Substitutions in a nanobody designed against a DUF1476 protein

The target, a DUF1476 domain-containing protein from Hyphomicrobiales: MTTFDKREEAFEKQFVMDEELKFKAAARRNRLLGLWAAERLGLAGTEADSYARQVVVAEFDEGGDNAVVAKVNGDLAAKGVNPGEEEIRARMDELMAKAVAQVKAGL

The starting nanobody: EVKLVESGGGLVQPGGSLRLSCAASGSISSLALMGWYRQTPGKQRDLVADIIVDFMTKYGDSVKGRFTISRDNTKNTVYLQMNSLKPEDTAVYYCYGQRGGSDSYWGQGTQVTVSS

The site is mostly helical, covering parts of target E20 to R31 and D49 to F60, plus loop residue D61. It mixes hydrophobic side chains with charged ones. Numbering is sequential along each chain, without an antibody scheme, and substitutions are always in the nanobody. All structures and effects on binding here are predicted, not measured.

The first variant combines T57S in CDR2 with G101F in CDR3. T57 grazes target R53, and G101 makes a backbone hydrogen bond to target D61. The pair is computed to be about neutral. F101 keeps that bond and adds packing on target Q54, A58 and K71, while S57 stays marginal. The extra contact brings no net gain, so the starting design stays.

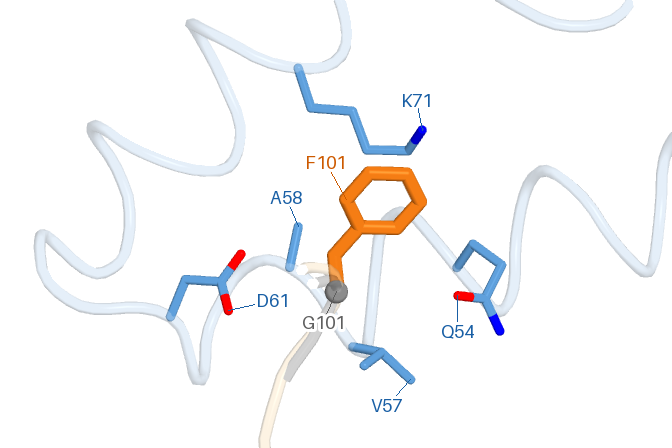
G101F near target Q54, A58, D61 and K71, with the old side chain gray, the new one orange and target residues blue. These views use one predicted model apiece and draw its polar contacts as dashes; the description keeps to bonds found in a majority of the models.

Next come F55W and S102D. F55 lies against target F23, K24 and A27, and S102 brushes target D61. Together they are computed to be unfavorable. W55 has the same partners, but D102 puts a negative charge beside D61. Repulsion is plausible, although the larger ring could also be responsible.

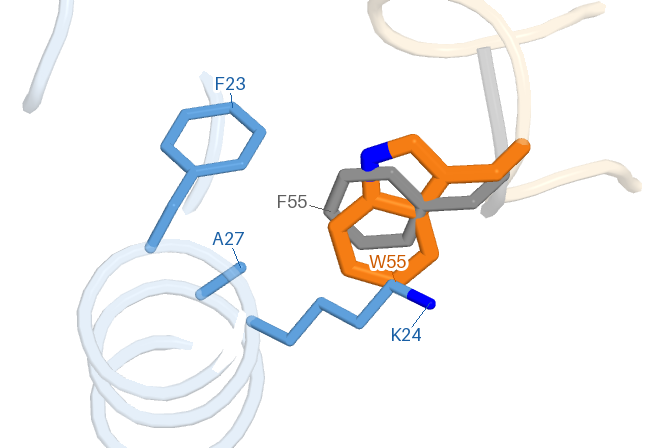
F55W with target F23, K24 and A27.

G100M adds a long side chain to a CDR3 glycine that only skims target V57, F60 and D61. This is computed to be strongly unfavorable. M100 reaches F60, but the nanobody shifts. Its D54 gains salt bridges to target K24 and R28, while its L33 and M56 lose contacts. Methionine may fit this spot poorly.

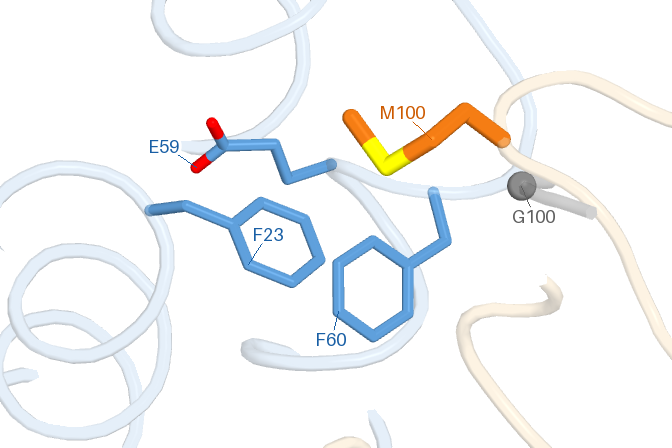
G100M near target F23, E59 and F60, with the old binder laid onto the new pose.

K58E reverses the charge of a lysine that pairs with target D49, hydrogen-bonds to S50 and rests on R53. The computed effect is negligible, and the lysine stays. E58 still rests on R53, despite a like charge at D49, so the salt bridge apparently contributes little.

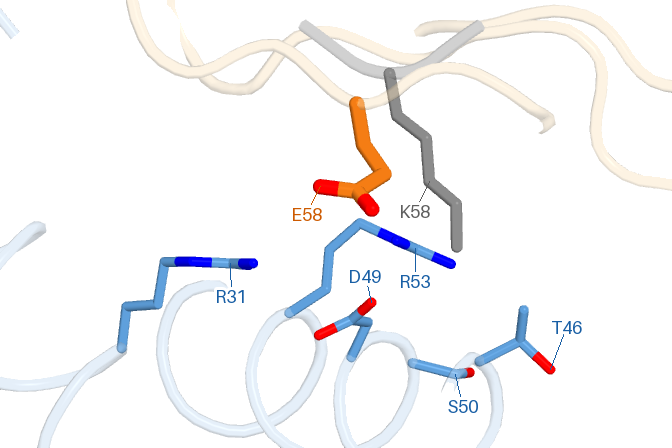
K58E with target D49, S50 and R53.

In CDR1, L33Q replaces a leucine that sits against target V57. It is computed to make little difference and is not kept. Q33 only grazes target R53, and the pose moves so that nanobody A32 covers V57, perhaps compensating for the leucine.

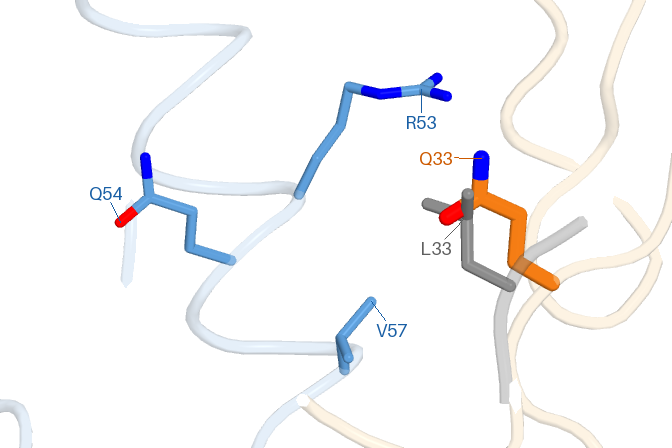
L33Q with target R53, Q54 and V57.

I51P and G100A alter residues at the fringe of the interface, I51 near target R53 and G100 near V57, F60 and D61. The combination is computed to be highly unfavorable. No reliable pose emerges. Proline could distort the strand entering CDR2, but alanine's share is unknown.

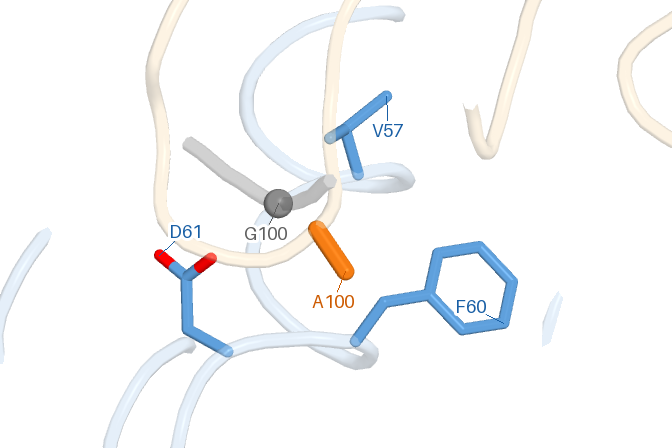
G100A with target V57, F60 and D61.

Another variant pairs M56Y with Q98N. M56 contacts target A27, R31 and V56, with a backbone hydrogen bond to R53, while Q98 hydrogen-bonds to target Q54 and touches V57. The result is computed to be unfavorable. Y56 forms hydrogen bonds to target D49, but the pose shifts, nanobody I52 leaves target V56, and N98 has no stable partner. Either the bulkier ring or the shorter amide could be the cause.

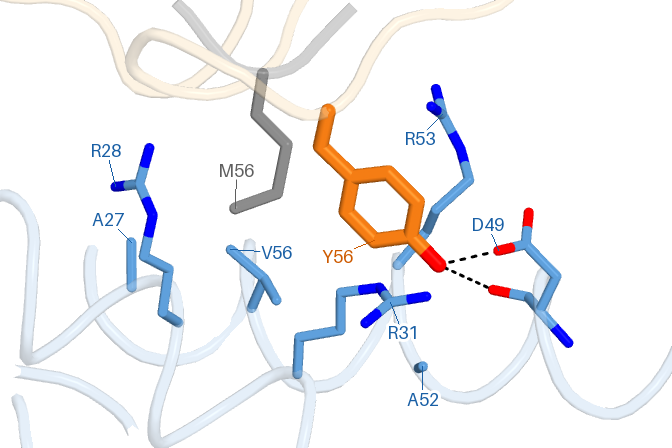
M56Y with target R31, D49, A52, R53 and V56.

I52Q puts a polar group in place of an isoleucine nestled against target R53, V56 and V57. A large unfavorable effect is computed. Q52 hydrogen-bonds to target R31 and stays on R53, but abandons both valines as the pose shifts. The hydrogen bond probably cannot repay the lost hydrophobic packing.

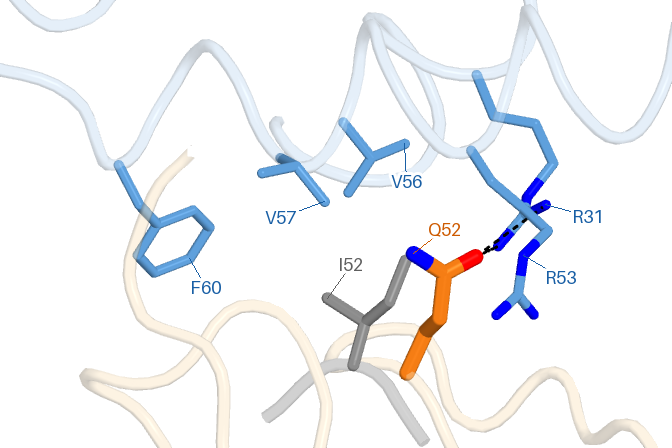
I52Q with target R31, R53, V56 and V57.

V53I slightly enlarges the side chain facing target F23 and F60. It is computed to be essentially neutral, and valine stays. Isoleucine meets the same rings, suggesting that the extra carbon fits but adds little.

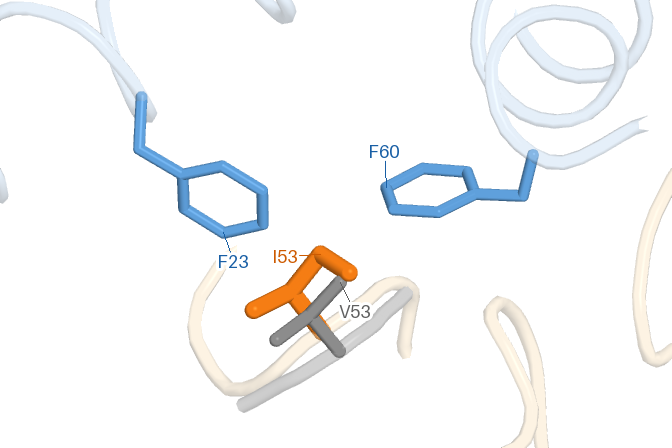
V53I with target F23 and F60.

G100N returns to the glycine lying loosely beside target V57, F60 and D61. The substitution is computed to be favorable and gives the best design so far. N100 packs against F60 and D61. The nanobody resettles, with A32 on target V57, V53 on target A27 and D54 paired with target R28, while M56 loses its backbone bond. L33Q produces a similar shift without benefit, so the gain may come from the compact, polar asparagine suiting this spot better than methionine.

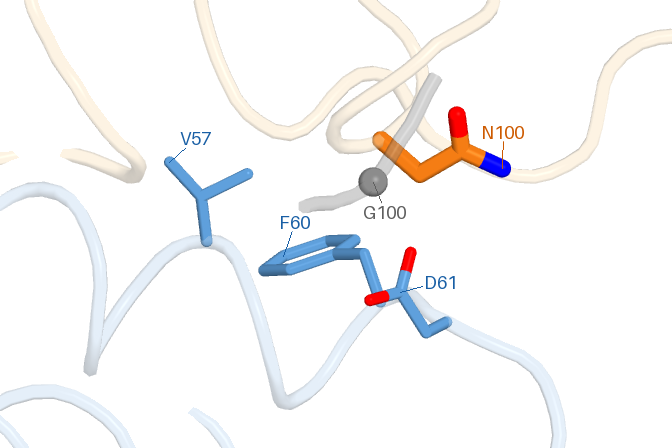
G100N with target V57, F60 and D61.

On this new background, V53A trims the valine that now touches target F23, A27 and F60. This is computed to be unfavorable. A53 retains only F23, and the pose moves, breaking the salt bridge from nanobody D54 to target R28. Given that isoleucine was tolerated, the position seems to need at least valine's bulk.

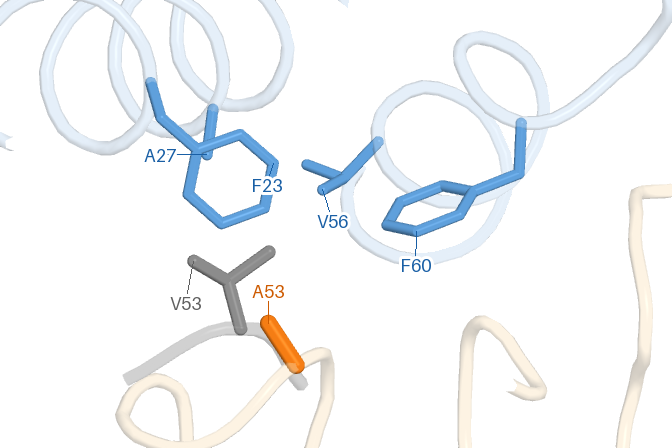
V53A with target F23, A27 and F60.

D54G and F55G remove neighboring CDR2 side chains. D54 forms salt bridges with target K24 and R28, and F55 lies on target A27, R28 and R31. The change is computed to be very unfavorable. The model finds no convincing pose. Lost charge pairing, lost packing and a floppier loop could all contribute.

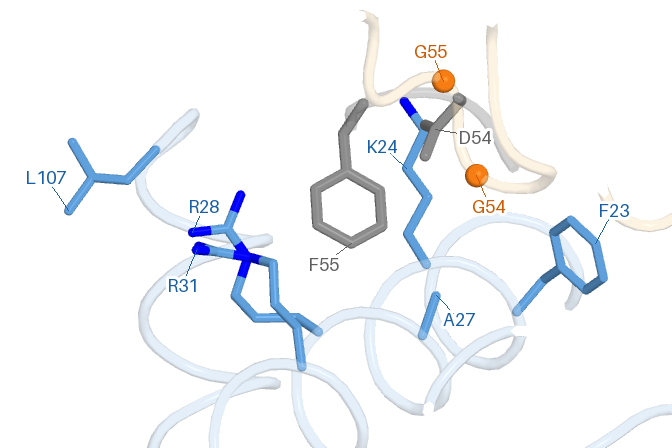
D54G and F55G with target K24, A27, R28 and R31.

A32Y is tested with I52Q. A32 touches target V57 and F60, and I52 still covers target R53, V56 and V57. This pair is computed to be strongly unfavorable too. Again the complex cannot be placed with confidence. I52Q was already costly alone, so tyrosine's own effect is unclear.

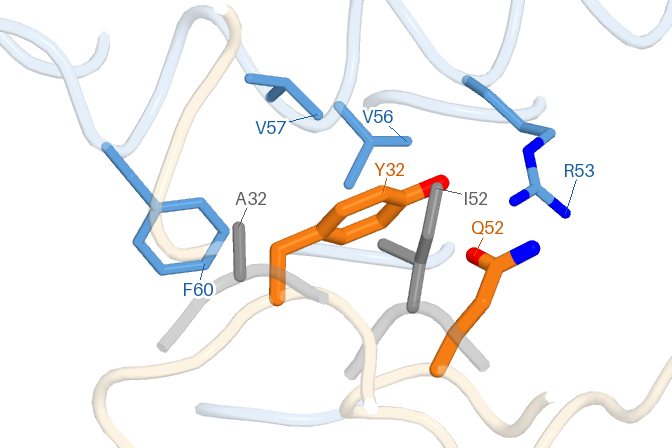
A32Y and I52Q with target R53, V56, V57 and F60.

I52V shortens that same isoleucine, while G101T adds a side chain to a glycine now only brushing target V57 and D61. Together they are computed to be favorable, and both join N100 in the best design so far. V52 keeps target R53 and V56 but releases V57. T101 packs on V57 and D61, hydrogen-bonding to D61 through backbone and side chain, and nanobody M56 regains its backbone bond to target R53. Threonine's methyl and hydroxyl plausibly suit a valine beside an aspartate, though neither substitution is tested alone.

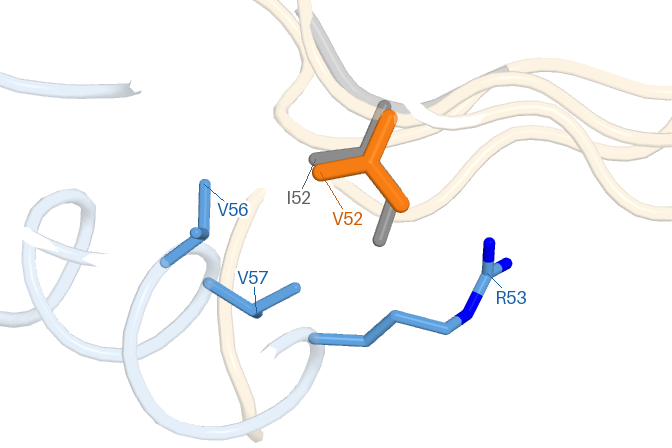
I52V with target R53, V56 and V57.

A32M lengthens the alanine against target V57 and F60. The computed outcome is unfavorable. M32 finds no new partners, while nanobody V52 loses target V56 and nanobody M56 loses target A52 and its backbone bond. The longer side chain may wedge CDR2 away.

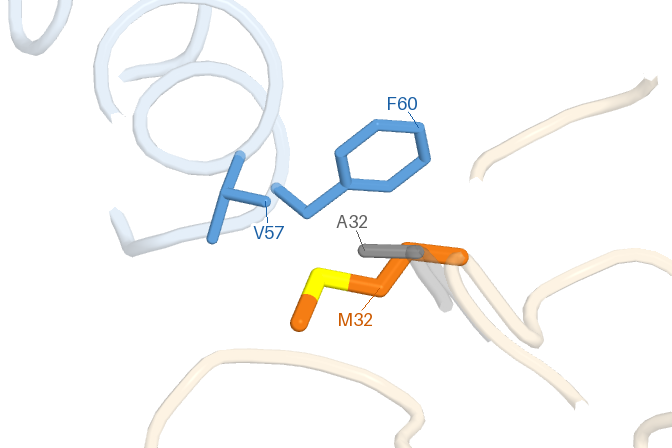
A32M with target V57 and F60.

L33V comes with V52I. At this point L33 just grazes target R53, and V52 rests on target R53 and V56. The pair is computed to be unfavorable. V33 skims target V57 and I52 packs on it again, but the backbone bond from nanobody M56 disappears. Isoleucine may crowd this arrangement, though L33V could also contribute.

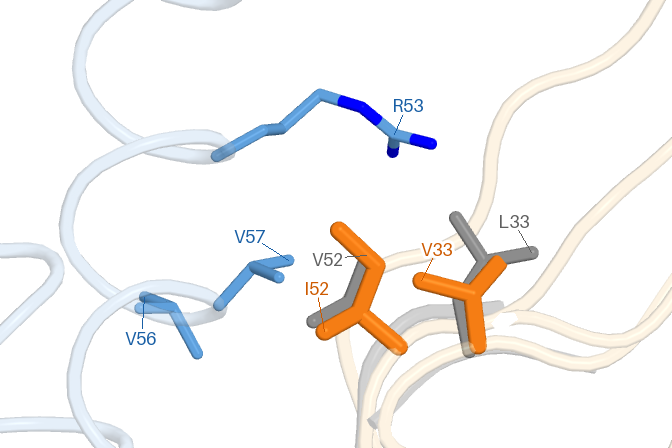
V52I and L33V with target R53, V56 and V57.

The best design overall carries I52V, G100N and G101T. Its modelled interface is confident, and its predicted binding is far better than at the start: EVKLVESGGGLVQPGGSLRLSCAASGSISSLALMGWYRQTPGKQRDLVADIVVDFMTKYGDSVKGRFTISRDNTKNTVYLQMNSLKPEDTAVYYCYGQRNTSDSYWGQGTQVTVSS

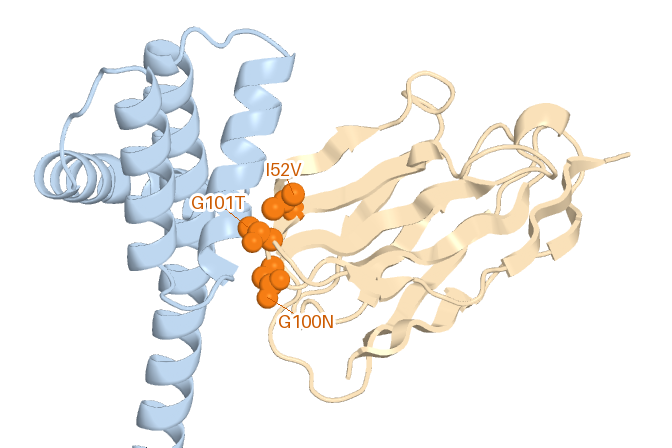
The final complex, with the target pale blue, the binder pale orange and side chains that differ from the start as orange spheres.

For this target, the predictions favor a CDR2 that covers the hydrophobic patch with modestly sized side chains. Nanobody position 52 suits valine against target R53 and V56, and position 53 needs valine or isoleucine against target F23 and F60. The favored design also keeps D54 paired with target K24 and R28, D50 paired with target R53, and F55 and M56 packed around target R31, although their individual contributions are not isolated. Position 32 does best small, and compact polar residues at 100 and 101 suit the edge formed by target V57, F60 and D61.

The predictions argue against glutamine at nanobody position 52, alanine at 53, methionine at 32 or 100, and stripping both 54 and 55. Proline at 51, tyrosine at 56 and an acid next to target D61 are suspect, but appear only in combinations. The charge at nanobody position 58 seems to matter little, and extra contacts alone do not guarantee better predicted binding.